# Tuning a minibinder against an archaeal thioredoxin-like protein

The target is a thioredoxin-like fold domain-containing protein from Archaea, and the sequence here may be just one domain of it. Its binding site combines a strand, the loop that follows and a neighboring helical surface.

Target sequence: MAKLEVFTAEPPCPGCLKLLELADKIKEEYGDRIEVVKHIGPCEEFTKCGITVVPAVVIDEKIKLMGVCPSEKTLKTALWEAGA

Starting minibinder, 94 residues: HLRSMREILRFVRSFLRRVGASRRETERFFSEMLREYERLLRMGPRVSSESEANRIYNFGLARMRREADRAGMPEEEFDDYEDAFFLLVYRRLI

The two are predicted to dock like this:
């Protein structure tokens, strides 16, 4: 089971809204193979994960994508690389 | 899918050819990516490898996006190149 963490501003900008929607779509497709955690608005987890630009994605503390919402294809590839 | 680093590199090189980059421009692209990677390694352990991979990815992707836009590349076609570039960077750096 892979952990997909997404980080956004509050209120979410358009890129952040796209990431939140993508995360929901991916959770629906992958089911119990992944855990999705949403961090909306600054919180301690931003510092812990080194997130300085949103939208951002962290997968299993191994893969970090900050600054743009990845394409669905790239996000699925990243999950595959993490073992999902 | 399971593709060798050689195949991934070939696909990214095909992107540069598809958008009209010369051989010299293609060499410059990869040289700048390699130089940025080496610079980050010399910074030592203060920056996580995940953050370093992301910086290199964003640097290269921004350049690829600009060239794709100039060439009028459809978004779905670019997504294939984005995916290959993700693998190129993250498999080499993680």
């Amino acid at each position: 089971m892979a952990k997909l963490e997404v980080f956004t501003a509050e209120p979410p900008c358009p890129g952040c809204l796209k990431l939140l929607e993508l995360a929901d779509k991916i959770k629906e497709e992958y089911g119990d193979r992944i855990e999705v955690v949403k961090h909306i608005g600054p919180c301690e987890e931003f510092t812990k994960c080194g997130i300085t630009v949103v939208p951002a994605v962290v997968i299993d503390e191994k893969i970090k994508l900050m600054g743009v919402c990845p394409s669905e294809k790239t996000l699925k590839t990243a999950l595959w690389e993490a073992g999902a | 899918h399971l593709r060798s680093m050689r195949e991934i590199l070939r696909f990214v090189r095909s992107f540069l050819r598809r958008v009209g980059a010369s051989r010299r421009e293609t060499e410059r692209f990869f040289s700048e990516m390699l130089r940025e990677y080496e610079r980050l390694l010399r910074m030592g352990p203060r920056v996580s490898s995940e953050s370093e991979a992301n910086r290199i990815y964003n640097f290269g992707l921004a350049r690829m996006r600009r060239e794709a836009d100039r060439a009028g590349m459809p978004e779905e076609e670019f997504d294939d190149y984005e995916d290959a570039f993700f693998l190129l960077v993250y498999r080499r750096l993680i």

The binder's third helix lies along the target strand, Lys62 to Met66, while its fourth helix meets the target from Ser71 to Glu81. All structures and binding outcomes here are computer predictions, not measurements.

Each variant makes one change to the parent sequence, meaning the best binder so far, and is compared with that parent. Only improvements are carried forward.

## 1. Y57N

Tyr57, on the binder's third helix, rests against target Leu65. Swapped into the parent sequence, Y57N is predicted to impair binding. Asn57 makes no lasting contact, and binder Tyr90 loses its hold on target Lys64 and Leu65. Despite new contacts elsewhere, a small polar amide seems a poor substitute for a ring beside leucine.

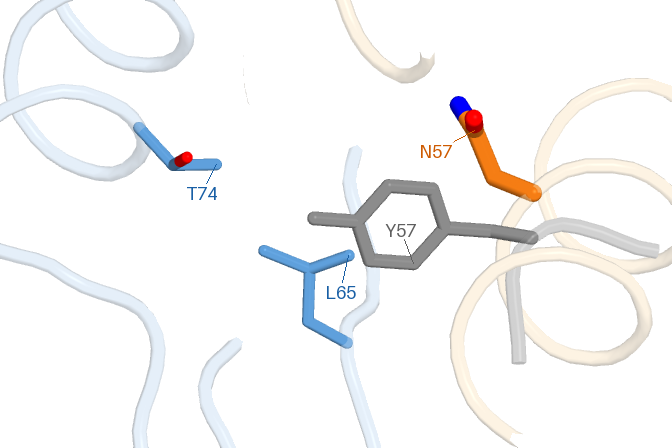
Y57N with target Leu65 and Thr74, showing the old side chain in gray, the new one in orange and target residues in blue. Only one of the repeated predictions is pictured each time, with dashes for its possible hydrogen bonds; the description keeps to bonds found in a majority of the models.

## 2. R65K

Binder Arg65, further along the same helix, has no stable contact with the target. Modeling suggests that with R65K the binder gains affinity, so the change is kept. Lys65 has no stable contact either, but binder Asn54 and Asn58 add hydrogen bonds to the target backbone at Lys62 and Lys64, respectively. The benefit may be indirect, through how the helix sits on the strand.

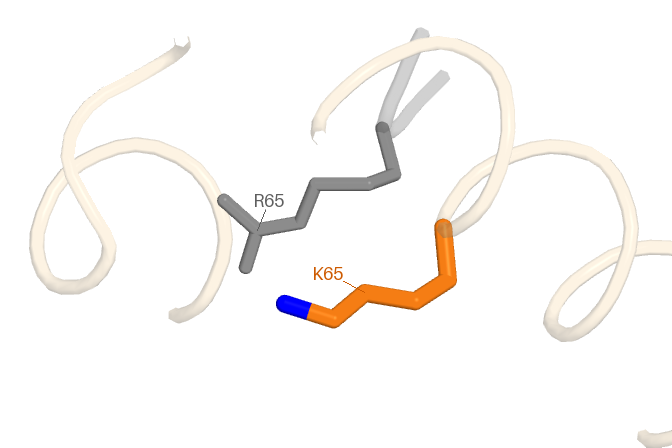
The R65K change, with no target residue near enough to draw.

## 3. Y57N with Lys65 present

In the new parent, binder Tyr57 still leans on target Leu65. With Y57N in place, the binder is predicted to underperform the parent by a wide margin. Asn57 only grazes that leucine, which again suggests that the ring supplies useful hydrophobic cover.

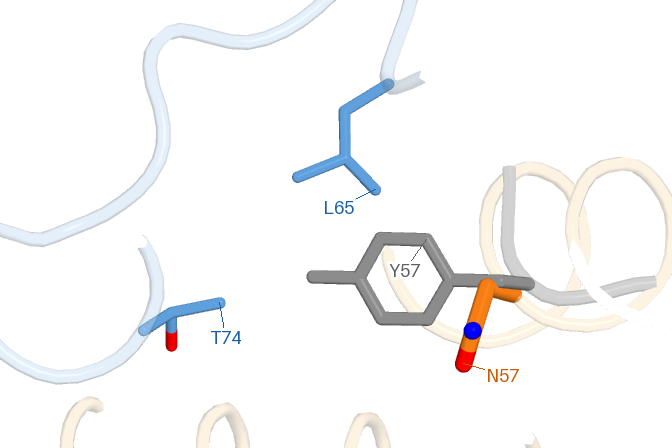
Y57N with target Leu65 and Thr74.

## 4. E82S

Glu82, on the binder's fourth helix, hydrogen-bonds to target Thr74 and to both the backbone and side chain of target Ser71. The takeaway for E82S is that predicted binding deteriorates. Ser82 merely brushes Thr74 and is probably too short to rebuild the network.

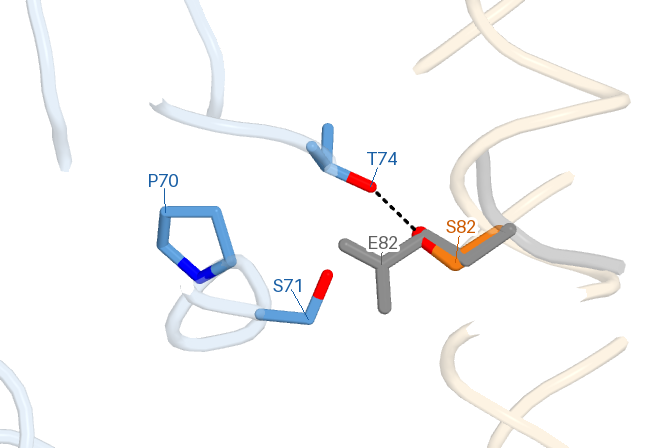
E82S beside target Pro70, Ser71 and Thr74.

## 5. N54Q

Binder Asn54, on the third helix, hydrogen-bonds to the target backbone at Lys62 and Lys64 and sits against Ile63. In the N54Q variant, modeled binding is far weaker than in the parent. Gln54 still touches target Lys64 but makes neither hydrogen bond. The extra methylene likely pushes the amide out of register with the strand.

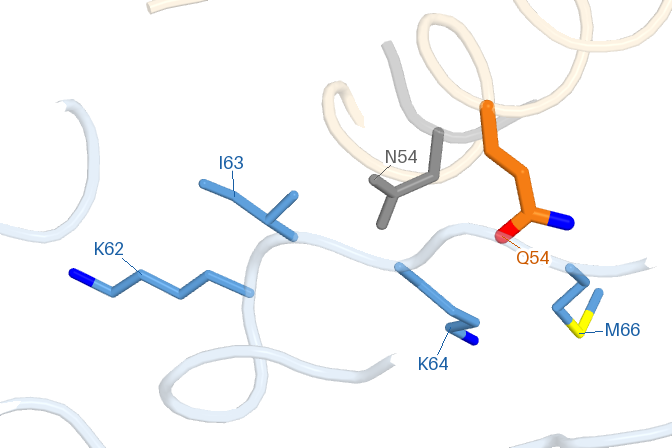
N54Q with target Lys62, Ile63, Lys64 and Met66.

## 6. N54T

Threonine now replaces the same backbone-binding Asn54. Introduced into the parent, N54T lowers predicted affinity. Thr54 keeps the hydrogen bond to target Lys64 but not the one to Lys62, and binder Asn58 loses part of its grip on the strand. A hydroxyl apparently does only part of the amide's job.

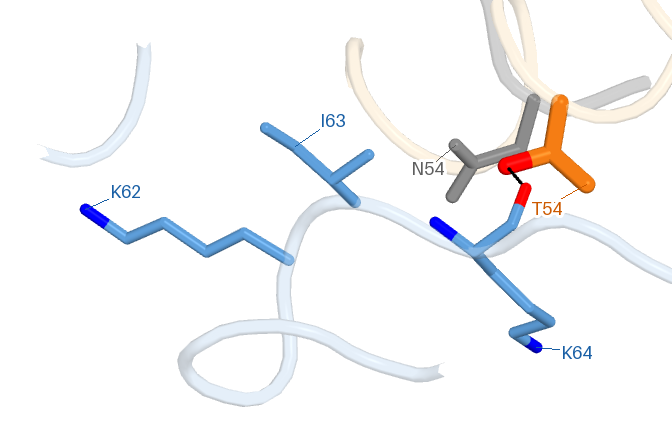
N54T with target Lys62, Ile63 and Lys64.

## 7. Y90K

Tyr90, near the end of the binder's fourth helix, lies against target Ile63. Modeling suggests that Y90K costs the binder affinity. Lys90 makes only glancing contact with target Ile63 and Glu81, so it seems to give up the ring's packing without securing a salt bridge.

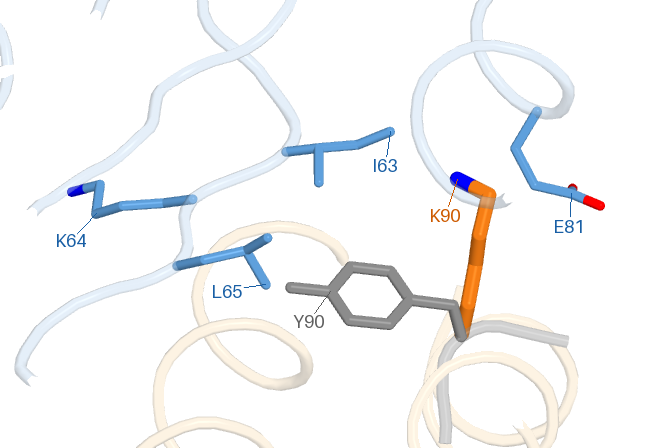
Y90K near target Ile63, Lys64, Leu65 and Glu81.

## 8. S51E

Ser51, early in the binder's third helix, has no consistent partner on the target. With S51E in place, the binder is expected to outbind its parent, and the change is carried forward. Glu51 forms a salt bridge with target Lys64. The gain probably comes from adding a charge pair while leaving existing contacts intact.

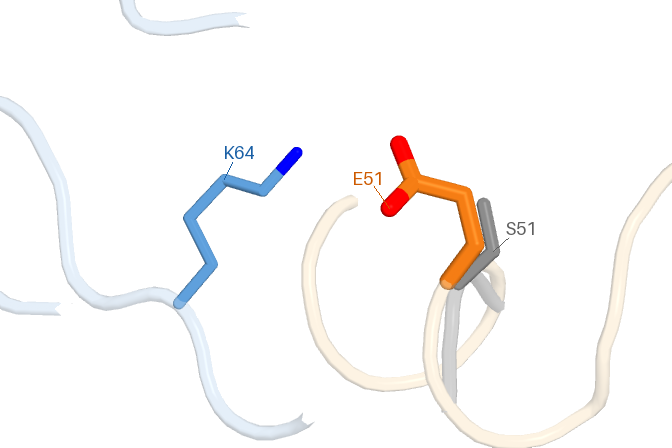
S51E with target Lys64.

## 9. F86Y

Phe86, on the binder's fourth helix, nestles among target Ile63, Leu65, Thr74, Thr77 and Ala78. The computed verdict on F86Y is that binding deteriorates sharply. Tyr86 keeps both threonine contacts and hydrogen-bonds to target Glu81, but loses the three nonpolar residues. Accommodating the hydroxyl likely displaces the ring from its pocket.

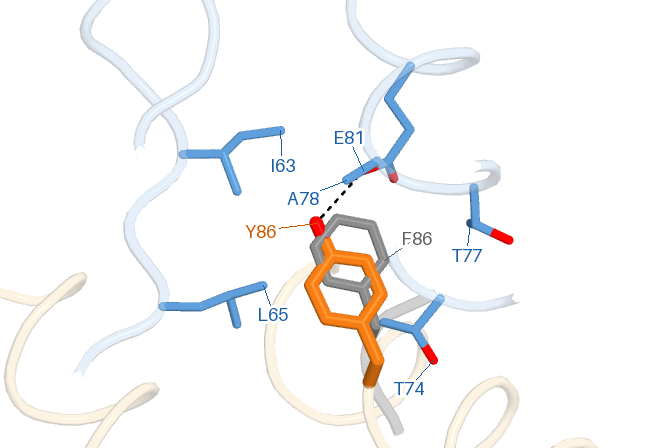
F86Y among target Ile63, Leu65, Thr74, Thr77, Ala78 and Glu81.

## 10. N58Y

Binder Asn58, on the third helix, hydrogen-bonds to the target backbone at Lys64 and Met66. In the N58Y variant, the predicted interaction is much weaker than in the parent. Tyr58 touches target Val53, Met66 and Gly67 but makes neither hydrogen bond. Added bulk apparently cannot replace an amide matched to the strand.

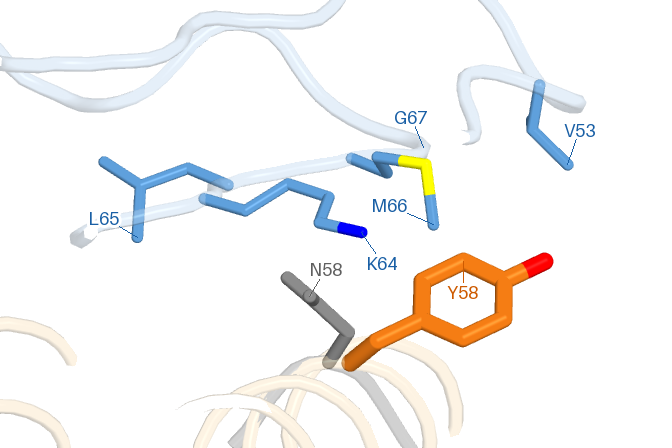
N58Y with target Val53 and Lys64 through Gly67.

## 11. Y90R

Binder Tyr90, still against target Ile63, becomes arginine. Placed in the parent sequence, Y90R boosts predicted binding and is kept. Arg90 preserves the Ile63 contact and adds a salt bridge to target Glu81, while binder Glu50, Lys65 and Leu87 pick up packing contacts. Arginine's longer reach and flat, charged tip may let it do both jobs where lysine does neither well.

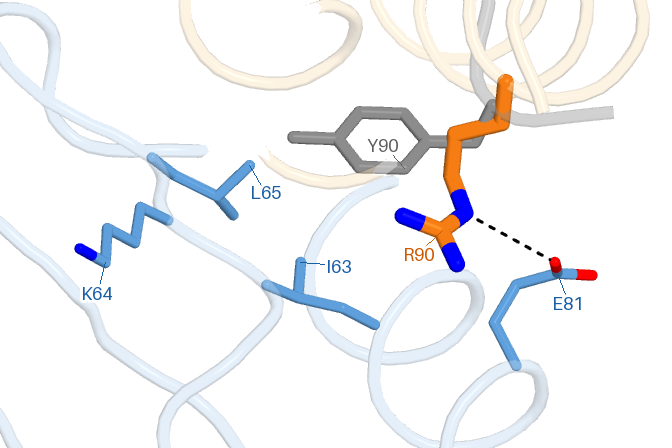
Y90R near target Ile63, Lys64, Leu65 and Glu81.

## 12. I94V

Ile94 ends the binder in a loop, with no persistent target contact. Modeling suggests that after I94V the binder retains about the same affinity, so the parent stays. Val94 is equally unengaged, which fits the neutral result.

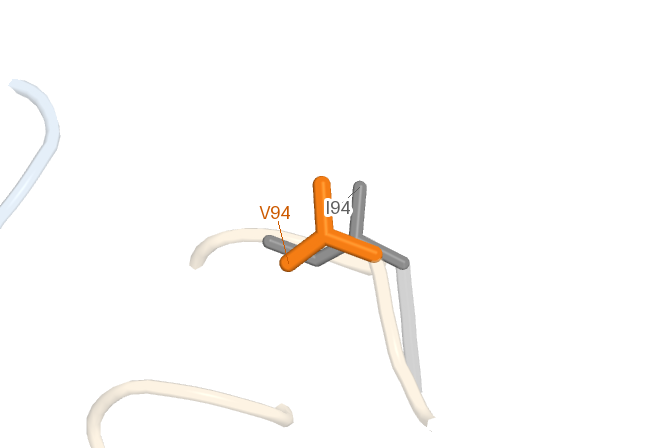
The I94V change, with no target residue near enough to draw.

## 13. E82L

Leucine replaces binder Glu82, the hydrogen-bond partner of target Ser71 and Thr74. With E82L, the binder is predicted to fall far short of its parent. Leu82 only skims the target loop and Thr74. Nearby, binder Asp80 loses its salt bridge to target Lys73, and binder Asp83 switches hydrogen-bond partners. Together with E82S, this suggests the position needs both reach and polarity.

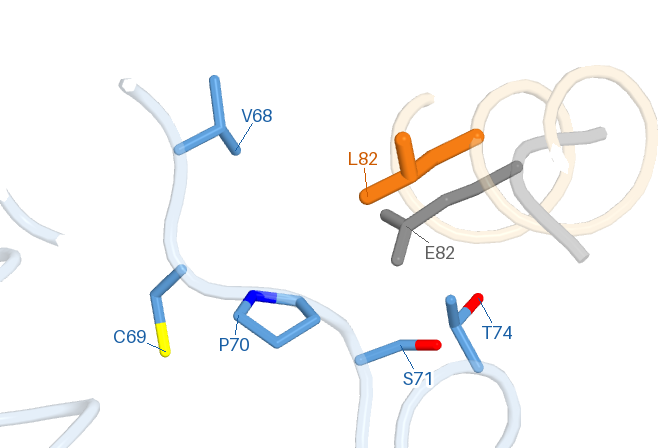
E82L beside target Val68 through Ser71 and Thr74.

## 14. F86E

Glutamate replaces binder Phe86, which fills the pocket between the target's strand and helix. The upshot of F86E is a steep drop in predicted binding. No reliable bound arrangement emerges, so the new contacts are unknown. Burying a charge in a largely nonpolar pocket is a plausible cause.

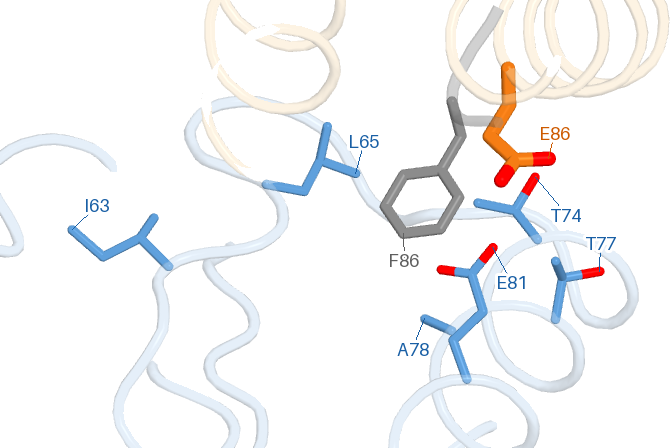
F86E with target Ile63, Leu65, Thr74, Thr77, Ala78 and Glu81.

## 15. E75Q

Glu75, early in the binder's fourth helix, forms a salt bridge with target Lys18. In the E75Q variant, computed binding is about as strong as in the parent, which is retained. Gln75 loses the contact, so this charge pair probably contributes little.

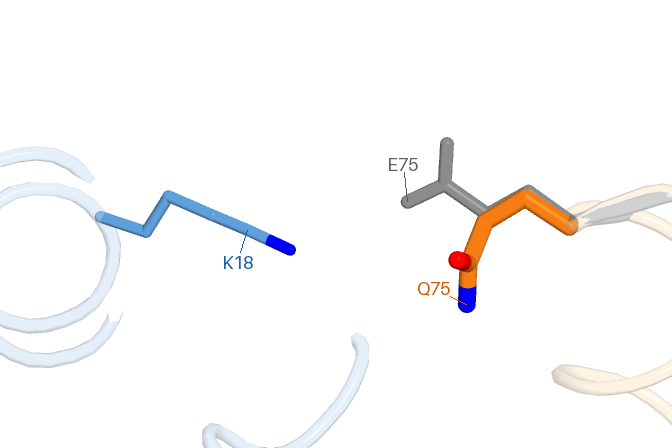
E75Q with target Lys18.

## 16. L41R

Leu41 sits on the binder's second helix and does not engage the target. Swapped into the parent, L41R leaves predicted binding essentially unaltered and is not kept. Arg41 finds no partner either, as expected away from the interface.

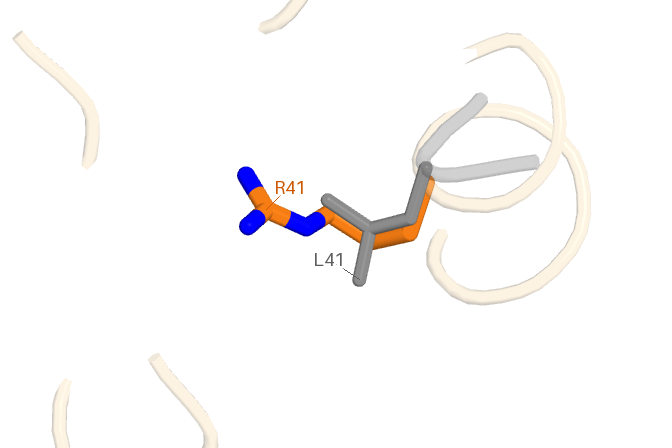
The L41R change, with no target residue near enough to draw.

## 17. R90W

Binder Arg90 touches target Ile63 and pairs with target Glu81. Modeling suggests that upon R90W the binder loses affinity. Trp90 lies against both residues but cannot form a salt bridge, and binder Glu51 also loses its bridge to target Lys64. The missing charge pairs likely account for the decline.

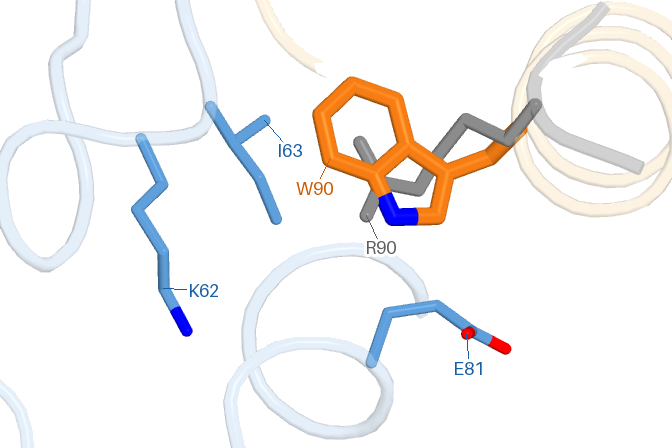
R90W near target Lys62, Ile63 and Glu81.

## 18. D83L

Asp83, on the binder's fourth helix, touches target Lys73 and hydrogen-bonds to target Thr77 and, through its own backbone, Thr74. With D83L in place, the binder is predicted to roughly match the parent, which stays unchanged. Leu83 rests against Lys73 and Thr77, so nonpolar packing may offset the lost hydrogen bonds.

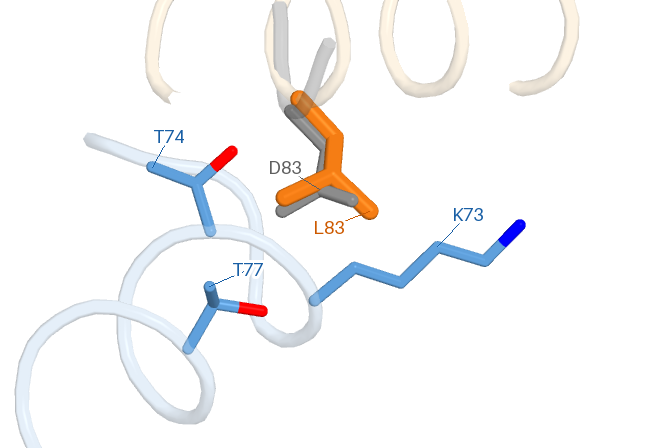
D83L with target Lys73, Thr74 and Thr77.

## The best design

The best design carries R65K, S51E and Y90R. Its predicted binding is far better than that of the start, and its interface is modeled with confidence.

Final sequence: HLRSMREILRFVRSFLRRVGASRRETERFFSEMLREYERLLRMGPRVSSEEEANRIYNFGLARMKREADRAGMPEEEFDDYEDAFFLLVRRRLI

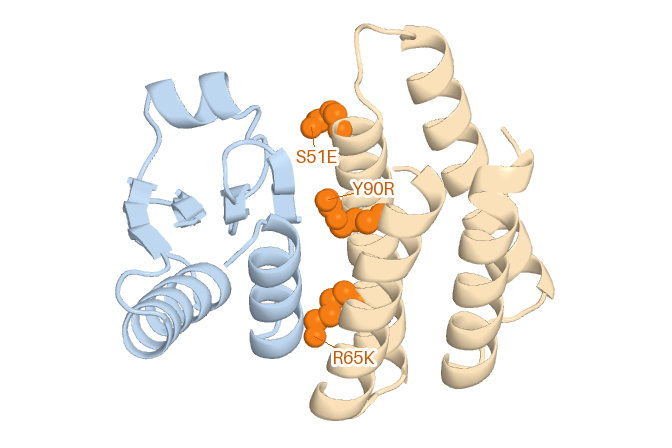
The final complex, with the target in pale blue, the binder in pale orange and side chains that differ from the start as orange spheres.

## What this target wants from a binder

Along the target strand, the predictions favor asparagine at binder positions 54 and 58, where short amides meet the backbone, and a ring at 57 to cover target Leu65. On the binder's fourth helix, they favor phenylalanine at 86 for the nonpolar pocket and glutamate at 82 to reach target Ser71 and Thr74.

Around that core, they favor glutamate at binder position 51 opposite target Lys64, and arginine at 90 between target Ile63 and Glu81. Lysine is preferred to arginine at binder position 65, perhaps indirectly. Binder positions 41, 75, 83 and 94 each tolerate the one change tried, so even a visible salt bridge or hydrogen bond can be dispensable.

The predictions argue against adding a hydroxyl or charge at binder position 86, shortening 82 or making it nonpolar, trading the ring at 57 for a small amide, reshaping either asparagine, and putting lysine or tryptophan at 90. In the core, even changes as conservative as N54Q and F86Y carry a large predicted cost.